Client: The target is beta-hydroxyacyl-ACP dehydratase from Actinomycetes.

Target sequence: MSVQRIRALLPHRYPMLLVDRVVEAVPGERLVARKAVTVNEPCYADVADDTDPRYPASLLVESWGQSAALLAALGGERAGGFGDKVLLFGSMAGAEFHGDVHPGDVLEHHVSLSREAGDTLLFEGHTEVSGNRVFELERAVLALRPSEGVLGRPAGM

Starting binder sequence: SEDLTEAFLLLLEEYSDDFDFAFSGPPSADPDDIFFGAIEIEEETRTVRTSRGRELPLTVSLYEYEARGRPFAKFLFVQDEDGNFMFVNLPV

In silico complex, binder last:
């Protein structure tokens, strides 16, 4: 799945579209997505030259969350879409980080849908770099919410 | 915890009606590691009452990523007294 299809499924846009491609998708079950980390990431714009440019855990988790939203969006299309609702993430539990991520690394996000209950979706998964887990979690909650006015929502979010 | 999640959602209504997702991380994770390269633009202490009547004293922070002086990502970060936390990406 190319970026053109990803942009049709997700509202996120530059500089916060953090999924480059989907390499495996089984709608309603699981998805594998990738995000390359480069020296040109906007989070590095003001980092001093002598500072270790690790990729922030906040953006790593956002990238994983966008991959989970992709899996949810693929399931929603097969079930007739989300209507007038937006897809929102509620929480994550059991998260652990292992080692640092640097420019030149490729994040490989593994996402599994473990349960659907009404407007609530439960996910589990992890992120690898070169086959080693750098992030994992036991549970993430994704919820559909009615679209009610947008207070400063950025384009692509 | 359920109480932190409820308190976080109540606080979030003050910052946005629309958000992408929230993350609750492991206890004792250092916010300086989570938000590497961001600027902490606000910090305050709030007490939030849950629906069960429990009062939670919370640290509430905003972290912002900028590139060339232009904000491109903002995070609400909320932490309880035990070090449990949640954060969410907000509209810029």
């Amino acid at each position: 799945m190319s970026v053109q299809r990803i942009r049709a499924l997700l509202p996120h846009r530059y500089p916060m579209l953090l999924v480059d491609r989907v390499v495996e998708a089984v709608p309603g079950e699981r998805l594998v997505a990738r995000k390359a980390v480069t020296v040109n990431e906007p989070c590095y714009a003001d980092v001093a030259d002598d500072t270790d440019p690790r990729y922030p855990a906040s953006l790593l988790v956002e990238s994983w969350g966008q991959s989970a939203a992709l899996l949810a969006a693929l399931g929603g299309e097969r079930a007739g879409g989300f209507g007038d609702k937006v897809l929102l993430f509620g929480s994550m539990a059991g998260a652990e980080f292992h080692g640092d991520v640097h420019p030149g690394d490729v994040l490989e996000h593994h996402v599994s849908l473990s349960r659907e209950a009404g407007d609530t979706l439960l996910f589990e998964g992890h992120t690898e770099v070169s086959g080693n887990r750098v992030f994992e979690l036991e549970r993430a909650v994704l919820a559909l919410r009615p679209s009610e006015g947008v207070l400063g929502r950025p384009a692509g979010m | 915890s359920e109480d932190l999640t409820e308190a976080f959602l109540l606080l979030l209504e003050e910052y946005s009606d629309d958000f992408d997702f929230a993350f609750s991380g492991p206890p004792s994770a250092d916010p300086d590691d989570i938000f590497f390269g961001a600027i902490e633009i606000e910090e305050e202490t709030r007490t939030v009452r849950t629906s069960r009547g429990r009062e939670l004293p919370l640290t509430v922070s905003l972290y912002e990523y900028e590139a060339r002086g232009r904000p491109f990502a903002k995070f609400l970060f909320v932490q309880d007294e035990d070090g449990n936390f949640m954060f969410v990406n907000l509209p810029v």

Consultant: All structures and binding effects here are computed, and none has been tested experimentally.

Client: The first trial changes binder alanine 67 to glycine and phenylalanine 72 to leucine. Both touch target Pro42, and Phe72 also meets target Pro15, Met16 and Cys43. What happens?

Consultant: Predicted binding is reduced, so the starting design remains the template. Leu72 keeps only the two target prolines, and Gly67 just grazes target Ala45. The smaller residues probably cover this nonpolar patch less well.

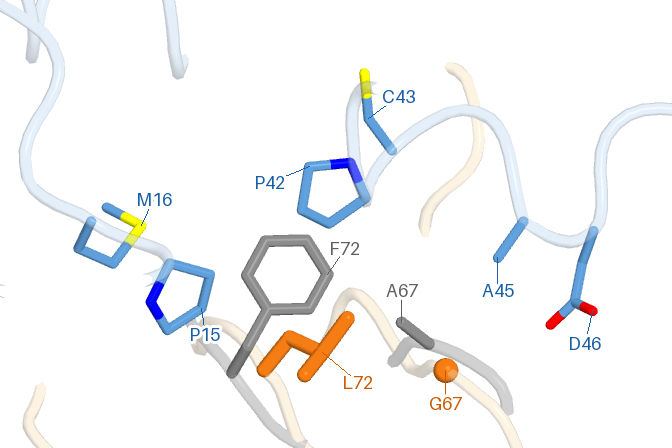
Phenylalanine 72 to leucine and alanine 67 to glycine, old side chains gray and new orange, with target residues including Pro15, Met16 and Pro42 in blue. Throughout, dashed lines are the polar contacts of just the one model drawn; only those that persist from model to model count as bonds in the text.

Client: What about aspartate 20 to glutamate with valine 88 to alanine? Asp20 hydrogen-bonds to target His12 and the Phe89 backbone, near target Glu62; Val88 has no lasting contact.

Consultant: The modelled interaction gets stronger, and both substitutions enter the template. Glu20 keeps target His12, while its backbone bond moves to target Gly90. Binder Asn89 gains a hydrogen bond to target Glu62, though binder Asp18 loses its salt bridge to target Arg153. Altered strand pairing may help, but neither substitution is isolated.

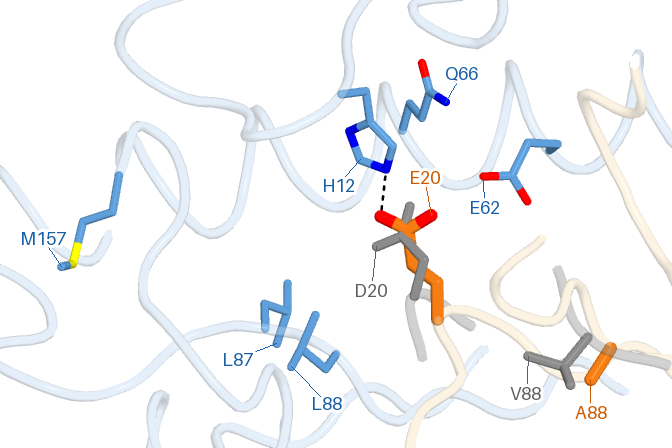
Aspartate 20 to glutamate and valine 88 to alanine, with target His12 and Glu62.

Client: Next come aspartate 18 to phenylalanine, phenylalanine 23 to methionine and tyrosine 65 to lysine. Asp18 skims target Leu88 and Leu151, Phe23 rests on target Val61 and Met92, and Tyr65 contacts target Cys43, Pro56 and Ser58.

Consultant: Predicted binding is greatly reduced, and the template stays. The binder cannot be placed reliably, so blaming the loss of two aromatic rings is only a guess.

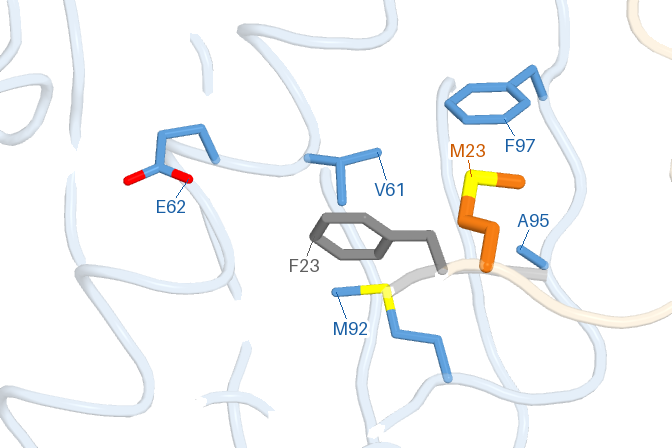
Phenylalanine 23 to methionine, with target Val61, Met92 and Phe97.

Client: And phenylalanine 21 to histidine with asparagine 89 to tyrosine? Phe21 lies against target Glu62, Gly65, Gln66 and Leu142; Asn89 hydrogen-bonds to that glutamate.

Consultant: Predicted binding is about unchanged, so neither is kept. His21 now bonds to target Glu62 and Tyr89 touches target Met16, while binder Glu20 loses its bond to target His12. Gains and losses may cancel.

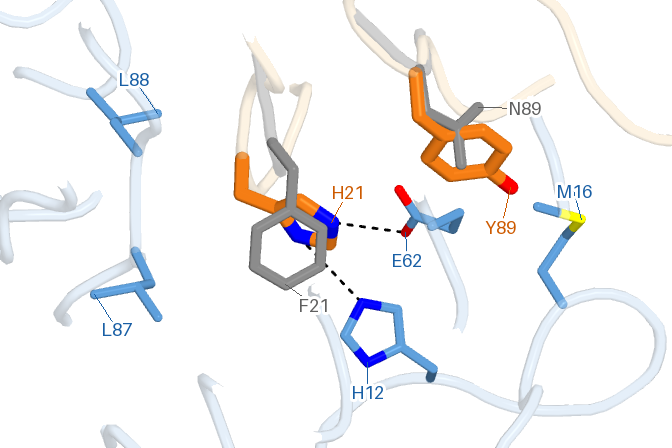
Phenylalanine 21 to histidine and asparagine 89 to tyrosine, the old binder overlaid on the new pose, with target Met16 and Glu62.

Client: Suppose we change phenylalanine 21 to leucine, at that same site, and tyrosine 65 to methionine. Tyr65 touches target Cys43 and Pro56 and hydrogen-bonds to target Ser58.

Consultant: The modelled interaction gets weaker, and the template stands. Leu21 trades its old partners for target Phe89; Met65 touches target Pro56 and Leu59 without the hydrogen bond. Rings may fill one or both sites better.

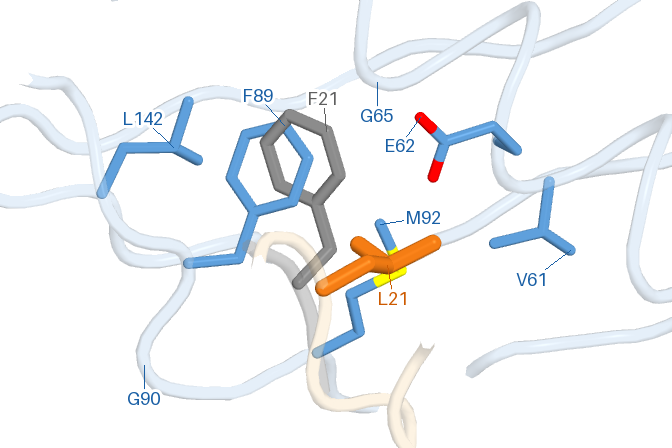
Phenylalanine 21 to leucine, with target Glu62, Gly65 and Phe89.

Client: How do phenylalanine 23 to tyrosine and phenylalanine 36 to threonine fare? Phe23 meets target Val61 and Met92; Phe36, in a loop, covers target Val47, Thr51, Pro53, Arg54 and Pro56.

Consultant: They leave predicted binding much the same and are not adopted. Tyr23 keeps both contacts and hydrogen-bonds to target Glu62. Thr36 bonds to target Arg54 and touches target Pro56. The new polar contacts may offset the lost ring.

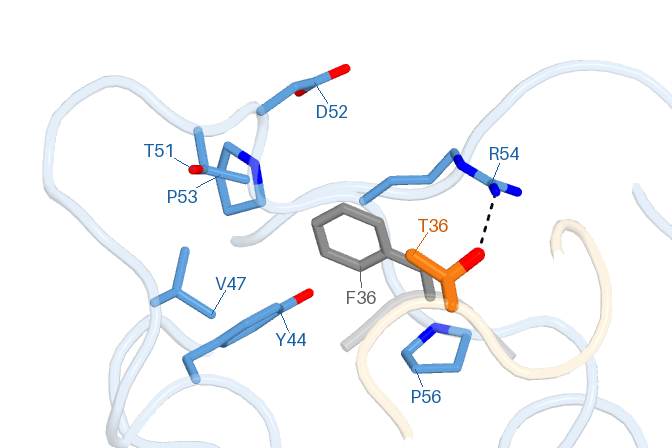
Phenylalanine 36 to threonine, with target Val47, Arg54 and Pro56.

Client: The next trial combines glutamate 66 to arginine, phenylalanine 75 to tyrosine and asparagine 89 to arginine. Glu66 brushes target Pro42, Ala45 and Asp46, Phe75 contacts target Ser58 and Leu59, and Asn89 bonds to target Glu62.

Consultant: Predicted binding is improved, and all three join the template. Target Glu62 receives a hydrogen bond from Tyr75 and a salt bridge from Arg89, which also touches target Met16. Arg66 stays peripheral. Better partners for the target's carboxylate are a plausible cause, though the credit cannot be divided.

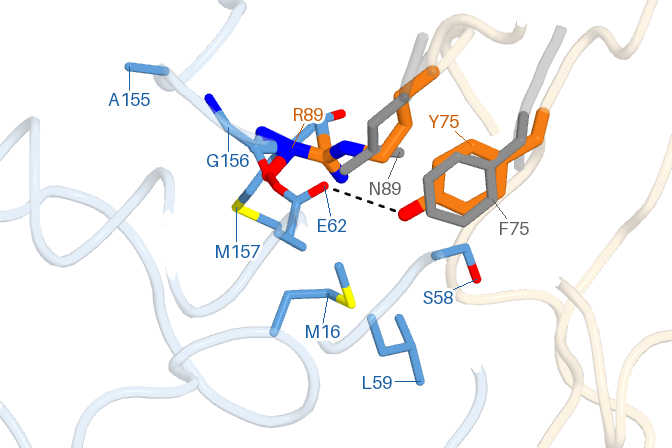
Asparagine 89 to arginine and phenylalanine 75 to tyrosine, with target Met16, Ser58 and Glu62.

Client: What of phenylalanine 36 to arginine with arginine 66 to glutamate? Phe36 now reaches target Tyr44 as well as its earlier partners, while Arg66 skims target Pro42 and Asp46.

Consultant: The modelled interaction gets much weaker, so both are dropped. Arg36 bonds to the backbone of target Asp52 but gives up most of the ring's contacts and puts positive charge beside target Arg54. Repulsion and lost packing probably contribute; Glu66 near target Asp46 might too.

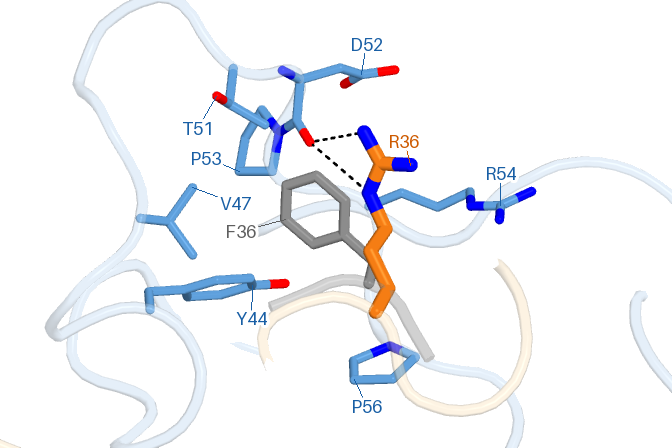
Phenylalanine 36 to arginine, with target Tyr44, Asp52 and Arg54.

Client: And aspartate 18 to serine alone? This loop residue currently has no stable target contact.

Consultant: Predicted binding is improved, and Ser18 goes into the template. It touches target Leu151, and binder Phe21 regains target Glu62, although binder Tyr65 loses its bond to target Ser58. A small neutral residue may settle here more easily, but the contacts give no clear explanation.

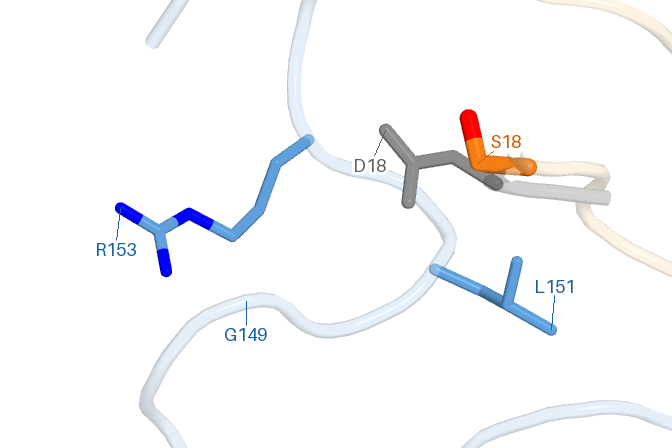
Aspartate 18 to serine, with target Gly149, Leu151 and Arg153.

Client: Now take alanine 22 to lysine and phenylalanine 23 to serine, in the first strand. Ala22 pairs its backbone with target Gly90 and Met92; Phe23 sits among target Val61, Met92, Ala95, Phe97 and Phe135.

Consultant: Predicted binding is sharply reduced, and the template is retained. Lys22 touches target Phe89 without the backbone pairing, and Ser23 reaches only target Met92. The pair probably loosens the strand and leaves a hydrophobic pocket mostly empty.

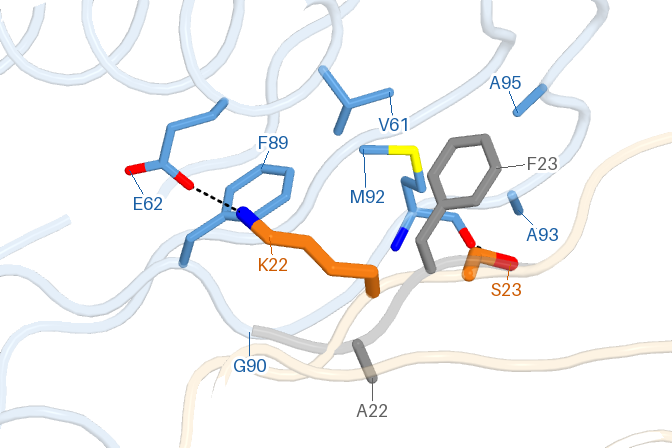
Phenylalanine 23 to serine and alanine 22 to lysine, with target Phe89, Gly90 and Met92.

Client: What follows from glutamate 20 to tyrosine and phenylalanine 36 to aspartate? Glu20 lies near the like-charged target Glu62, and Phe36 covers the target patch between Tyr44 and Pro56.

Consultant: The modelled interaction gets weaker, so neither carries forward. Tyr20 meets target Ala155 and Met157. Asp36 forms a salt bridge with target Arg54 and touches target Pro56, but a charge pair may not repay the loss of broad packing.

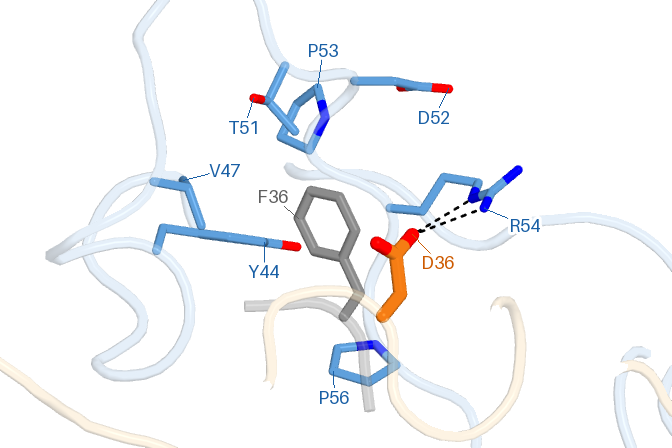
Phenylalanine 36 to aspartate, with target Tyr44, Arg54 and Pro56.

Client: How about phenylalanine 21 to tyrosine and alanine 22 to valine? Phe21 leans on target Glu62, and Ala22 makes backbone bonds to target Gly90 and Met92.

Consultant: With these, the modelled interaction gets stronger, and the template takes both. Tyr21 hydrogen-bonds to target Glu62 and adds contacts with target Phe89, Met92 and Met157, while binder Tyr75 gives up its bond to that glutamate. Val22 preserves the backbone pairing. The hydroxyl-bearing ring and valine's preference for strands could both help.

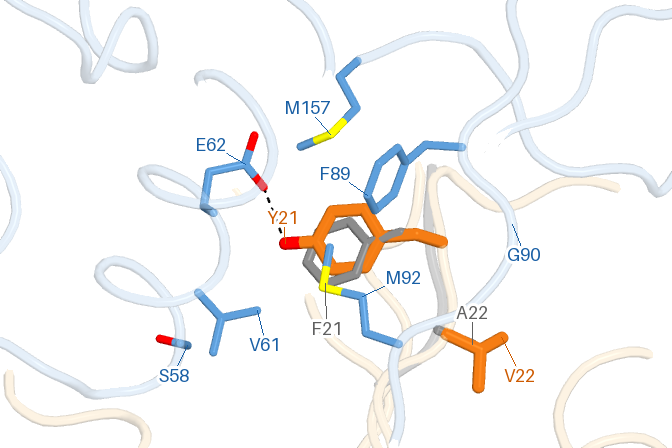
Phenylalanine 21 to tyrosine and alanine 22 to valine, with target Glu62, Gly90 and Met92.

Client: Next are phenylalanine 23 to tryptophan and arginine 66 to tyrosine. Phe23 occupies its pocket, reaching target Phe135; Arg66 grazes target Pro42, Ala45 and Asp46.

Consultant: Predicted binding is greatly reduced, and the template holds. Tyr66 remains marginal. Trp23 keeps most pocket contacts but loses target Phe135, and binder Ser24 loses its backbone bond to target Met92. The larger ring may fit poorly and displace the strand.

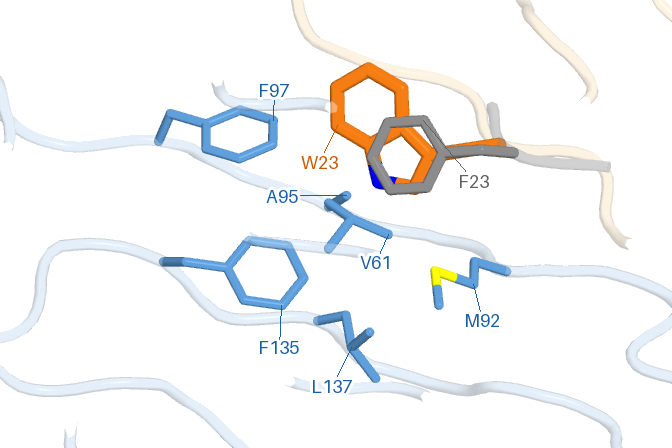
Phenylalanine 23 to tryptophan, with target Met92, Phe97 and Phe135.

Client: And tyrosine 65 to phenylalanine with phenylalanine 72 to tyrosine? Tyr65 touches target Cys43, Pro56 and Leu59 and again bonds to target Ser58; Phe72 covers target Pro15, Met16 and Pro42.

Consultant: Predicted binding is essentially unchanged, and the template stays. Both rings keep their packing. Phe65 loses the hydrogen bond, while Tyr72 gains one to the backbone of target Cys43. The rings seem to matter more than the hydroxyls.

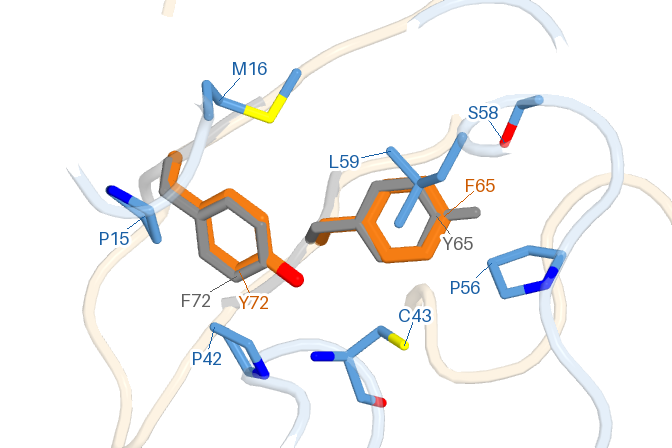
Phenylalanine 72 to tyrosine and tyrosine 65 to phenylalanine, with target Pro42, Cys43 and Ser58.

Client: What does serine 24 to alanine do? Ser24 pairs with the backbone of target Met92 and touches target Ala93.

Consultant: The modelled interaction holds about level, and the template keeps serine. Ala24 makes both contacts, which suggests the hydroxyl is dispensable.

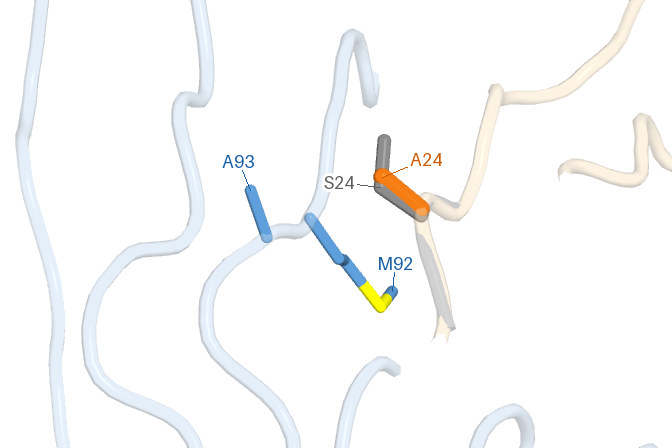
Serine 24 to alanine, with target Met92 and Ala93.

Client: And glutamate 20 to glutamine? Glu20 now only brushes target Phe89 and the stretch from Pro154 to Met157.

Consultant: There is no appreciable change in predicted binding, so glutamate stays. Gln20 lightly touches target Phe89, Gly90 and Gly156. Charge probably counts for little at so loose a contact.

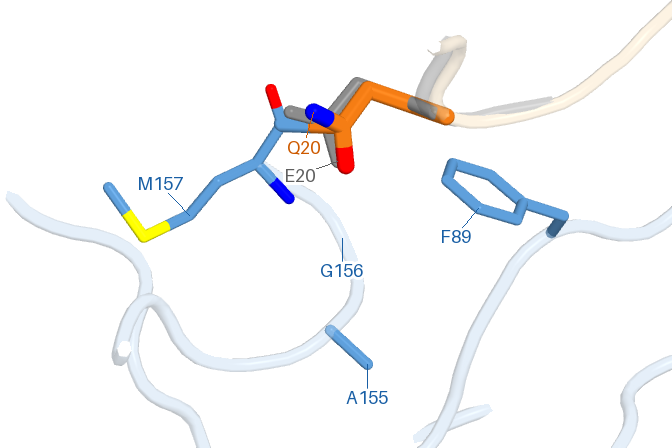
Glutamate 20 to glutamine, with target Phe89, Gly156 and Met157.

Client: Consider phenylalanine 23 to lysine with phenylalanine 35 to threonine. Phe23 fills the pocket by target Val61 and Phe97, and Phe35 rests against target Ser58.

Consultant: The modelled interaction gets far weaker, and both are discarded. No dependable binding arrangement emerges. Burying a charge in a nonpolar pocket would be costly, but that is an inference, and Thr35 may contribute.

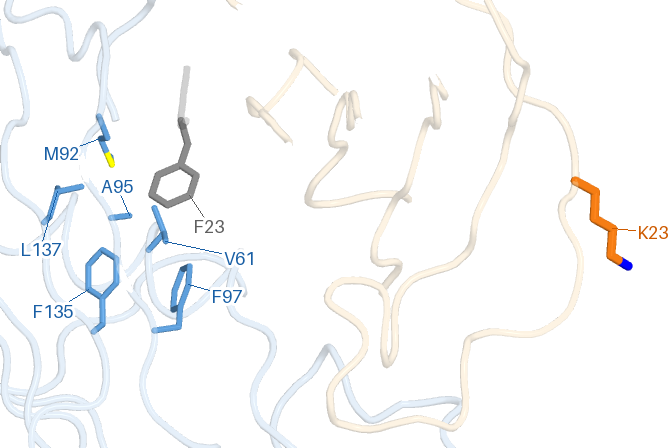
Phenylalanine 23 to lysine, the variant overlaid on the earlier design's pose, with target Val61, Met92 and Phe97.

Client: What about tyrosine 65 to phenylalanine with arginine 68 to asparagine? Tyr65 contacts target Cys43, Pro56, Ser58 and Leu59, while Arg68, in a loop, grazes target Ala45.

Consultant: Predicted binding is about the same, so neither is adopted. Asn68 stays peripheral, and Phe65 keeps the packing without the bond to target Ser58, again suggesting that this bond adds little.

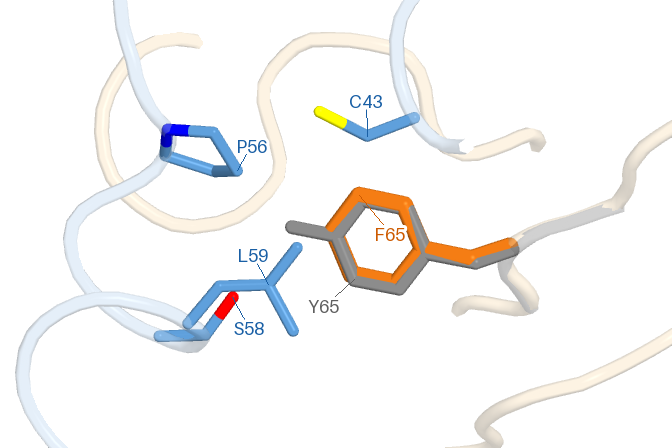
Tyrosine 65 to phenylalanine, with target Cys43, Pro56, Ser58 and Leu59.

Client: Which design is best overall?

Consultant: The current template, whose predicted binding is greatly improved over the start and whose interface is modelled with confidence. It carries Ser18, Glu20, Tyr21, Val22, Arg66, Tyr75, Ala88 and Arg89.

Final binder sequence: SEDLTEAFLLLLEEYSDSFEYVFSGPPSADPDDIFFGAIEIEEETRTVRTSRGRELPLTVSLYEYRARGRPFAKYLFVQDEDGNFMFARLPV

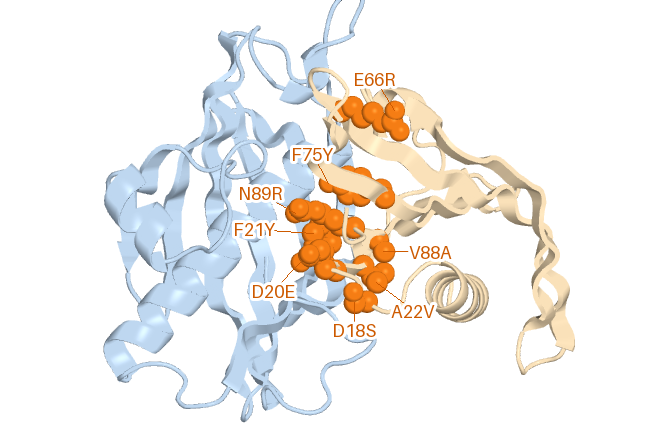
The whole final complex, target pale blue and binder pale orange, with side chains that differ from the start as orange spheres.

Client: What does this target want from a binder?

Consultant: The predictions favor a strand whose positions 22 and 24 pair with the backbone of target Gly90 and Met92, placing binder Phe23 in the pocket of target Val61, Met92, Ala95, Phe97 and Phe135. Tyrosine appears tolerated there. They also favor polar partners for target Glu62, here a hydrogen bond from binder Tyr21 and a salt bridge from binder Arg89.

Rings cover the neighboring patches: binder Phe36 by target Tyr44 and Pro53, and phenylalanine or tyrosine at binder positions 65 and 72, by target Pro56 and Pro42 respectively. Binder Asp33 forms a salt bridge with target Arg54, and binder Ile34 makes backbone bonds to target Ala57 and Ser58, though no trial varies either.

The predictions disfavor methionine, serine, lysine or tryptophan at binder position 23, either charge at 36, and nonaromatic replacements at 65 and 72. Each of these comes with other substitutions, so the recurring patterns are firmer than the blame on any one residue.